Side-chain replacements in a minibinder against a Brevundimonas DUF6455 protein

The target is a DUF6455 family protein from an unclassified Brevundimonas, possibly a single domain of it.

Target sequence: MSAHSYSLDRPAVYRGLMERMAHALGIDLKAALEDDNIDQGQIERLKLRCSLCDRPDACARLLSAHPNIESAPDYCVNSRTLAELAANGPVFRLG

Starting binder: VLKKLSPESRRFVRELRPMSRRAARKYEEAVRRHGPDSPEAIFHAIRAALGVMDLAKEVGLSEREARELLRSVLGSERLVERALEKLREFRAQ

The predicted pose of the binder on its target:
Amino acid sequence: MSAHSYSLDRPAVYRGLMERMAHALGIDLKAALEDDNIDQGQIERLKLRCSLCDRPDACARLLSAHPNIESAPDYCVNSRTLAELAANGPVFRLG
Amino acid sequence: VLKKLSPESRRFVRELRPMSRRAARKYEEAVRRHGPDSPEAIFHAIRAALGVMDLAKEVGLSEREARELLRSVLGSERLVERALEKLREFRAQ
Repeated sequence: MSAHSYSLDRPAVYRGLMERMAHALGIDLKAALEDDNIDQGQIERLKLRCSLCDRPDACARLLSAHPNIESAPDYCVNSRTLAELAANGPVFRLG
Repeated sequence: VLKKLSPESRRFVRELRPMSRRAARKYEEAVRRHGPDSPEAIFHAIRAALGVMDLAKEVGLSEREARELLRSVLGSERLVERALEKLREFRAQ
């Protein structure tokens, strides 16, 4: 694997981390959007904050190791908003 | 360009500014340590622009206005040019 291929793949590899984090927290983002707990503009803002995160590799490792978590890590730029959605919005049924 | 934004969008831009400025500092560090075409420098250049340019599109800014917003956020015309170059290359994939 060449260094050039690695560098161009890094941003693409970490796409979708916001959605993965929400899912790990039990948040049903589709239902939250349908129920007006969050609108599409707010979804785009969560993604935008996540794109500015300095710790995407730590986030990806956490989510790979722990498919369910009770709280976002302290470095997560969306932690406050995701905590509110988990507490007040539709969530997946926990096993 | 800020005065064209809704109050909510202006608050969000103010939230983003320190994060984007940190990405810009990480870019400058990566350039110093590894060079301007290094994987780390390219990564930070892309992420410094990606979210701001997506926000600009969401709120309906022209290309000129979007560039002006990015410049106000990043504080460096040279970084804006570099970040947009790498972002265009990234999106062409």

All structures and outcomes here come from computation, and none has been measured in an experiment.

The first mutant is L16->A. In the starting design, our initial template, this helix 1 leucine rests against target L52. The mutant ranks far worse, and the calculation finds no dependable way to dock it. Alanine is probably too short to cover L52, leaving a gap in a hydrophobic contact.

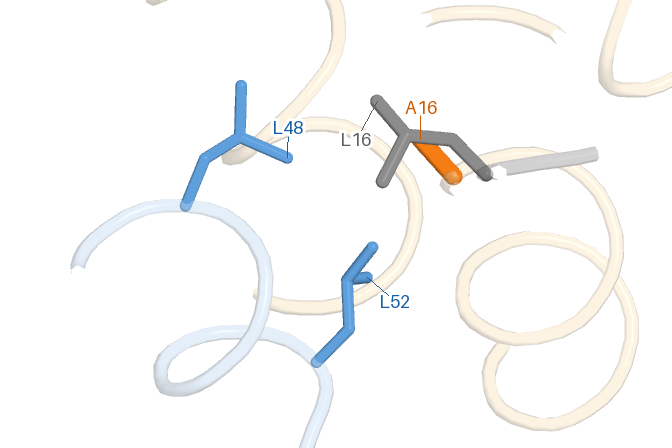
L16->A laid onto the template's pose near target L48 and L52, with the old side chain gray, the new one orange and target residues blue. The close-ups each come from a single predicted structure, whose polar contacts are dashed; the text goes by what most predictions agree on, which may be fewer bonds.

Next come F12->Y and M19->K, both in helix 1. F12 lies against target R45, L48 and R49, while M19 touches target R49, L52 and V77. The pair is strongly disfavored by the calculation, and its placement is uncertain. Lysine would bring a positive charge next to an arginine and two hydrophobic residues, but the tyrosine hydroxyl may also be responsible.

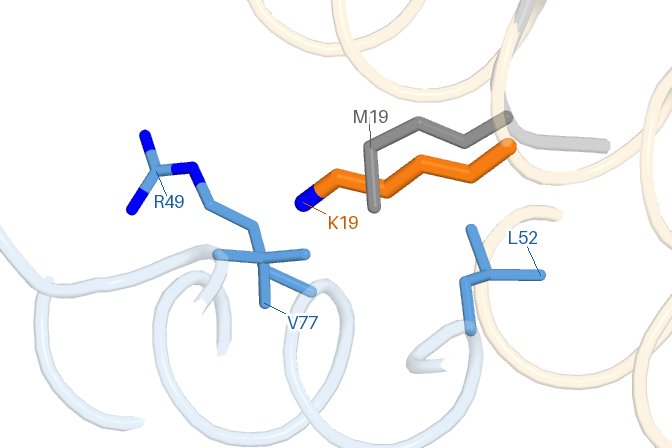
M19->K overlaid on the template's pose, with target R49, L52 and V77.

E15->V is combined with L16->T. The binder's E15 leans on target R49 and forms a salt bridge with it, and L16 covers target L52. The result is a large predicted loss, with no reliable complex. Valine cannot form the salt bridge, and threonine is shorter and more polar than leucine. Both are also beta-branched, which helices tend to dislike, so there are several possible causes.

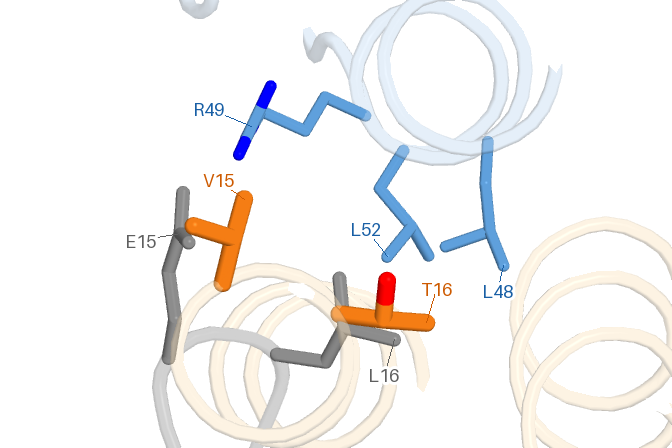
E15->V and L16->T superimposed on the template's pose, beside target L48, R49 and L52.

Another mutant pairs F12->Y with F90->L. F12 sits against target R45, L48 and R49, and F90, in helix 4, against target P11 and R15. This one ranks much worse and cannot be positioned with confidence. Tyrosine at 12 has now appeared in two poor mutants, suggesting that its hydroxyl fits badly, though losing the ring at 90 could explain this result too.

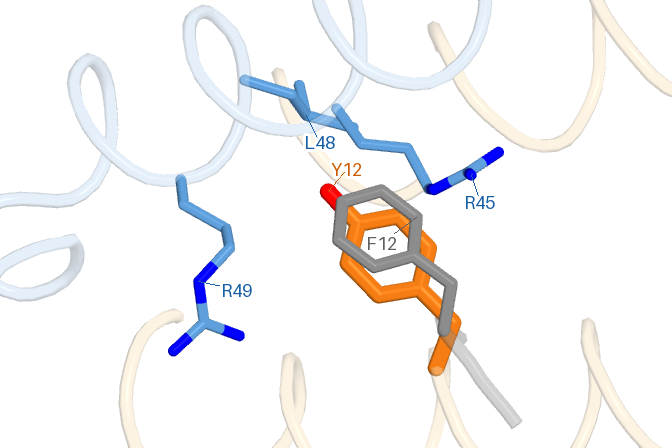
F12->Y with target R45, L48 and R49.

E40->Y and V52->A both fall in helix 2. E40 only grazes target R10, and the binder's V52 has no lasting contact with the target. The mutant is predicted to bind far more weakly, and its docking is unresolved. Direct contacts explain little here. Perhaps the valine supports the binder's own fold, or the glutamate helps through its charge.

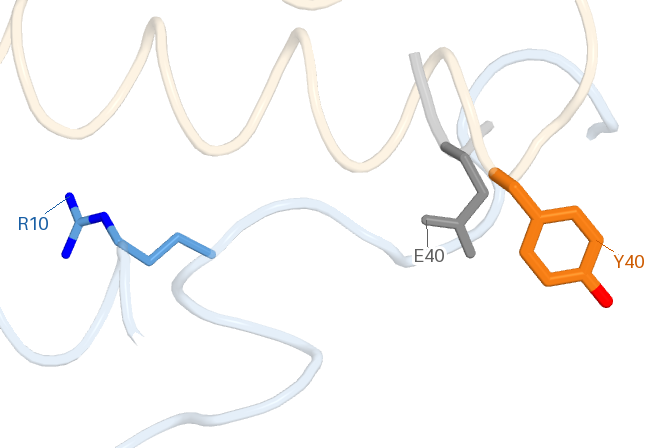
E40->Y next to target R10.

V52->A is then tried with M19->L, replacing the methionine that reaches target R49, L52 and V77. The calculation strongly disfavors the combination and settles on no clear binding mode. Leucine is hydrophobic but branched, and may fit less easily than flexible methionine. Since both mutants containing V52->A fare badly, the alanine is just as plausible a cause.

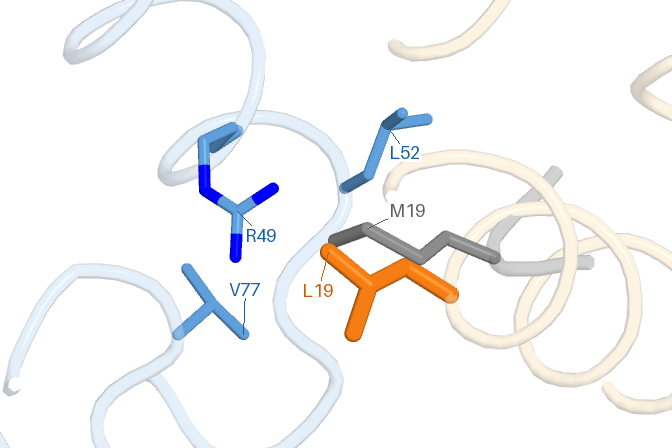
M19->L among target R49, L52 and V77.

The next mutant carries L16->I and G51->P. L16 touches target L52, while the binder's G51, in helix 2, makes only glancing contact with target L48 and S51. It ranks better and becomes the template. I16 keeps the contact with L52, and P51 now presses against that leucine as well. Proline usually strains a helix, but here its ring may fill space that glycine leaves empty. Neither replacement is tested alone, so the credit belongs to the pair.

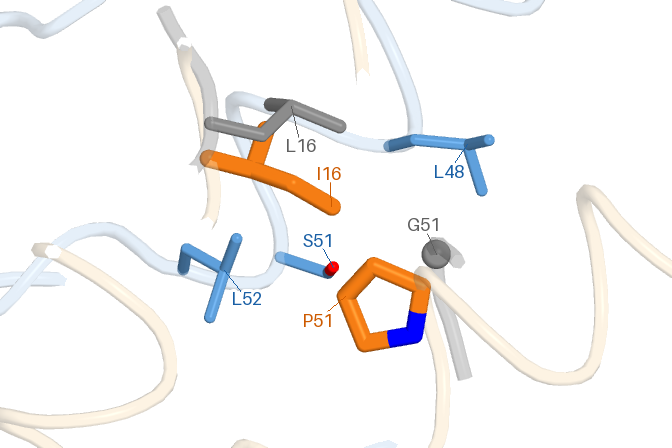
G51->P and L16->I with target L48, S51 and L52.

On this template, S9->A is made together with I16->E. The binder's S9 just brushes target R45, and I16 rests on target L52. A large predicted loss follows, and the model cannot place the binder reliably. Burying a carboxylate against leucine is the likelier problem, consistent with the poor showing of alanine and threonine at 16, although S9->A may contribute.

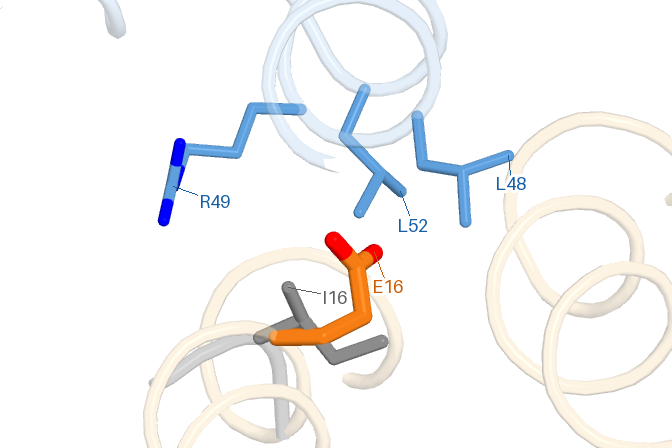
I16->E laid onto the template's pose, near target L48, R49 and L52.

K26->Q replaces a helix 1 lysine that forms a salt bridge with target D54. It is favored by the calculation and is carried forward. Q26 hardly reaches D54, and the binder's R22 also loses its salt bridge to that aspartate, while binder L55 picks up contact with target L48. One reading is that exposed charge pairs are worth little here, and that the binder settles a little differently on the hydrophobic surface without them.

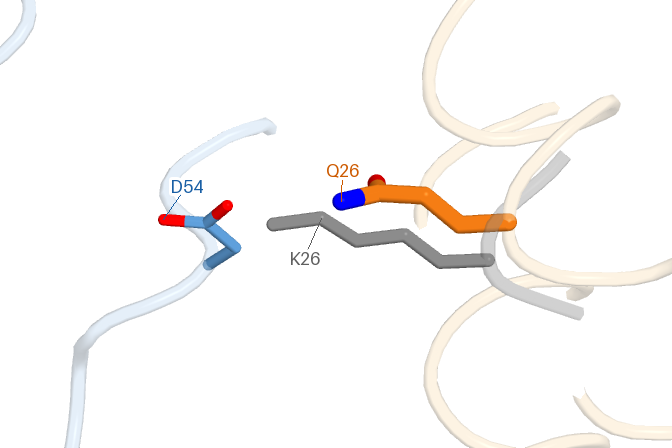
K26->Q and target D54.

The same position is changed again with Q26->I, starting from the glutamine's faint contact with target D54. This mutant ranks far worse. Isoleucine also only skims D54. Binder R22 and R47 gain salt bridges to D54 and binder F43 gains contact with target P11, but R47 loses its packing against target C53, and binder L55 comes off target L48. Taken with the lysine result, this suggests that the L48 contact matters more than charge pairing with D54. How position 26 causes the shift is unclear.

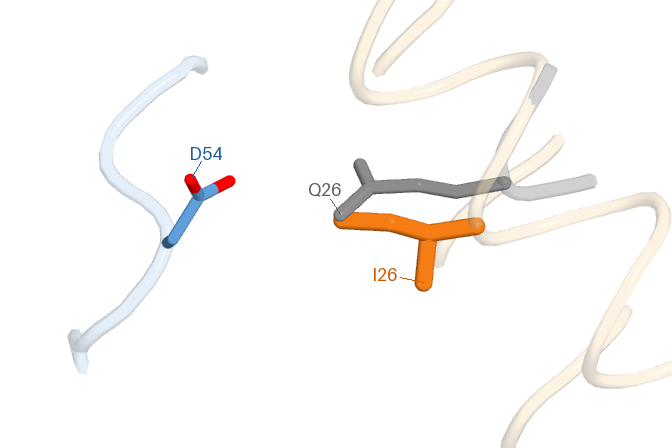
Q26->I and target D54.

With glutamine retained at 26, F12->D is combined with M19->Y. F12 covers target R45, L48 and R49, and M19 now touches target L52 and V77. The mutant is predicted to bind much more weakly, with no trustworthy docked structure. Aspartate might seem suited to two arginines, but it cannot cover L48 or the arginines' aliphatic stems as a ring does. Tyrosine may also be too bulky for the methionine's place.

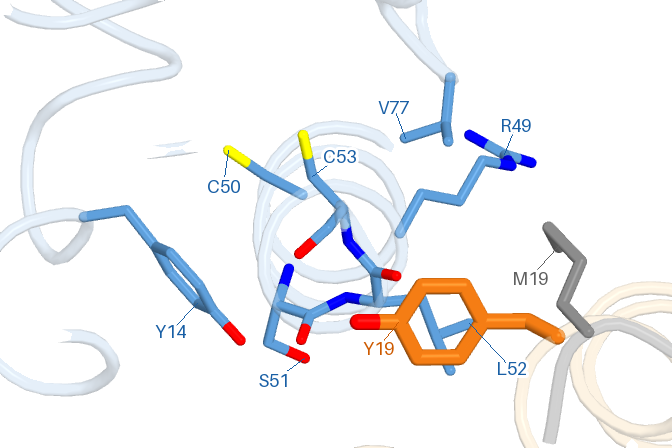
M19->Y overlaid on the template's pose, with target residues including Y14, R49, L52 and V77.

R22->Y and P39->Y introduce two aromatic rings. R22, in helix 1, has only marginal contact with target D54, and P39, in helix 2, has no consistent target contact. The calculation disfavors this heavily and leaves the binder's position in doubt. The old contacts do not account for that, though the rings might crowd the target or disturb the binder's fold.

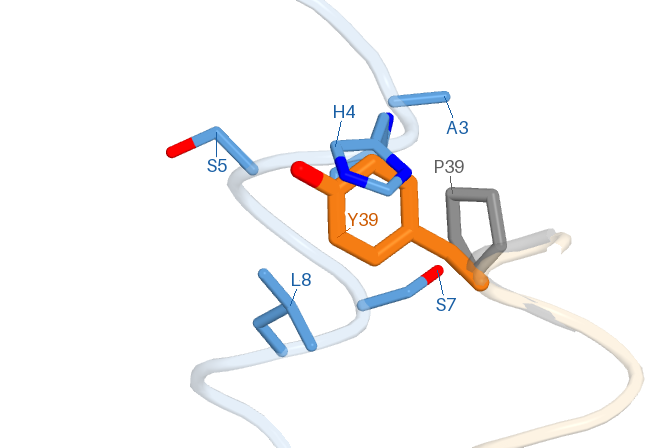
P39->Y superimposed on the template's pose, with target A3, H4, S5, S7 and L8.

F12->T with F90->D replaces the binder phenylalanine lying on target R45, L48 and R49 and the one touching target P11. The predicted loss is large, and no convincing complex emerges. Small polar side chains presumably cannot supply the same nonpolar surface, but the two positions' contributions cannot be separated.

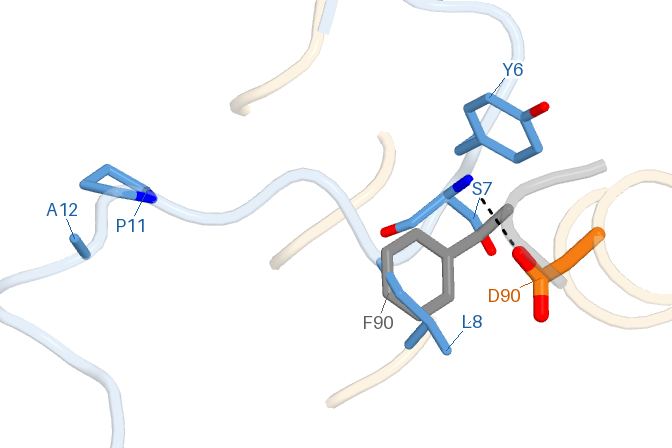
F90->D near target Y6, S7, L8, P11 and A12.

G75->R changes a binder loop residue that makes no regular contact with the target. It ranks about the same, and the template keeps its glycine. The arginine does not engage the target either, which probably explains the lack of effect.

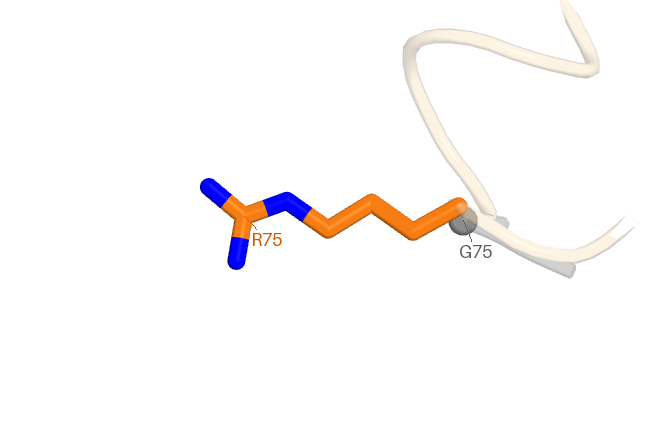
G75->R, with no target residue close enough to be drawn.

E15->A comes with I42->S. E15 contacts and ion-pairs with target R49, whereas I42, in helix 2, stays clear of the target. This mutant ranks much worse, and its binding mode is uncertain. Like valine earlier, alanine at 15 gives up the salt bridge, though serine at 42 could separately weaken the binder's internal packing.

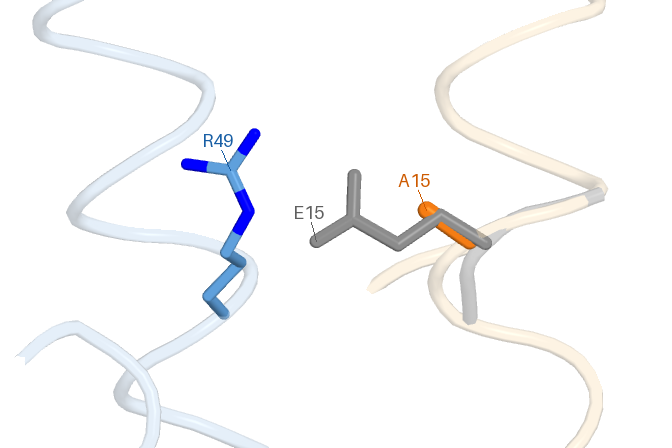
E15->A laid onto the template's pose beside target R49.

M19->E, on its own, replaces the methionine touching target L52 and V77. It is strongly disfavored, with no dependable docking. Here the loss can be assigned to position 19, and the likely reason is a charge forced against hydrophobic side chains. The mutants with lysine, leucine and tyrosine here also fit a preference for a flexible, unbranched, nonpolar residue.

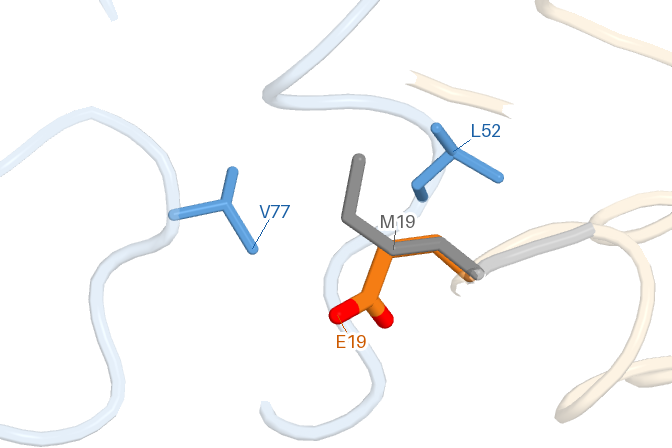
M19->E overlaid on the template's pose, with target L52 and V77.

L55->F is paired with V80->A. L55, in helix 2, touches target L48, and V80, in helix 4, has no persistent target contact. The result is a predicted gain, and both replacements are kept. F55 spans target R45 as well as L48, while A80 stays away from the target. Elsewhere, binder L50 and F90 come to lie against target Y14, binder R91 hydrogen bonds to it, and F90 leaves target P11. The larger ring may cover more surface, and alanine may let helix 4 shift, but neither effect is isolated.

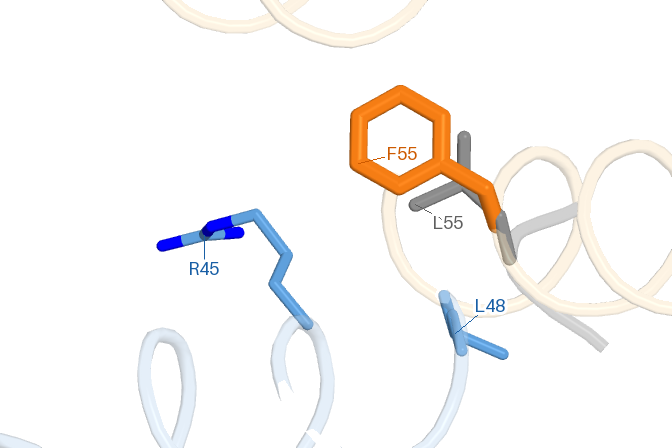
L55->F with target R45 and L48.

That mutant is the best design overall. It carries L16->I, K26->Q, G51->P, L55->F and V80->A, ranks far better than the start, and has a confidently predicted interface.

Final binder: VLKKLSPESRRFVREIRPMSRRAARQYEEAVRRHGPDSPEAIFHAIRAALPVMDFAKEVGLSEREARELLRSVLGSERLAERALEKLREFRAQ

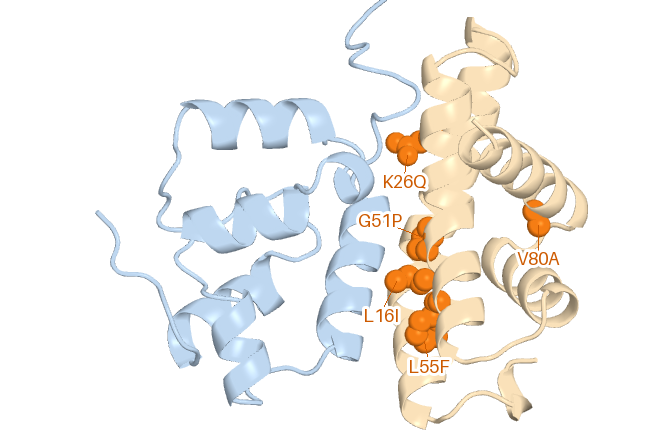
The final complex, with the target pale blue, the binder pale orange and side chains that differ from the start as orange spheres.

For this target, the predictions favor nonpolar coverage of L48, L52 and V77 and the stems of R45 and R49. On the binder, that means phenylalanine at 12, a full-sized aliphatic residue such as isoleucine at 16, and methionine at 19, joined by proline at 51 and phenylalanine at 55. The evidence is most direct at 16 and 19, where single replacements are tested. Acidic residues suit the border of this patch, with binder E15 pairing with target R49, and binder E8 and E58 with target R45.

The modelled interface continues through binder R47, which hydrogen bonds to the backbone of target L52 and C53, and binder F43, which lies against target R10, D54 and P56. Binder I46 covers target P11, binder L50, F90 and R91 gather around target Y14, and F90 also reaches target L8. Apart from F90, these positions are never varied, so their roles are inferred from the structure alone. At 26, neutral, polar glutamine is favored over both lysine and isoleucine.

The predictions argue against small or charged side chains at 16, a charge at 19, and adding salt bridges to target D54 at the expense of hydrophobic packing. Replacing F12, E15 or F90 also looks risky, as does shrinking binder I42 or V52, although those warnings rest only on paired replacements.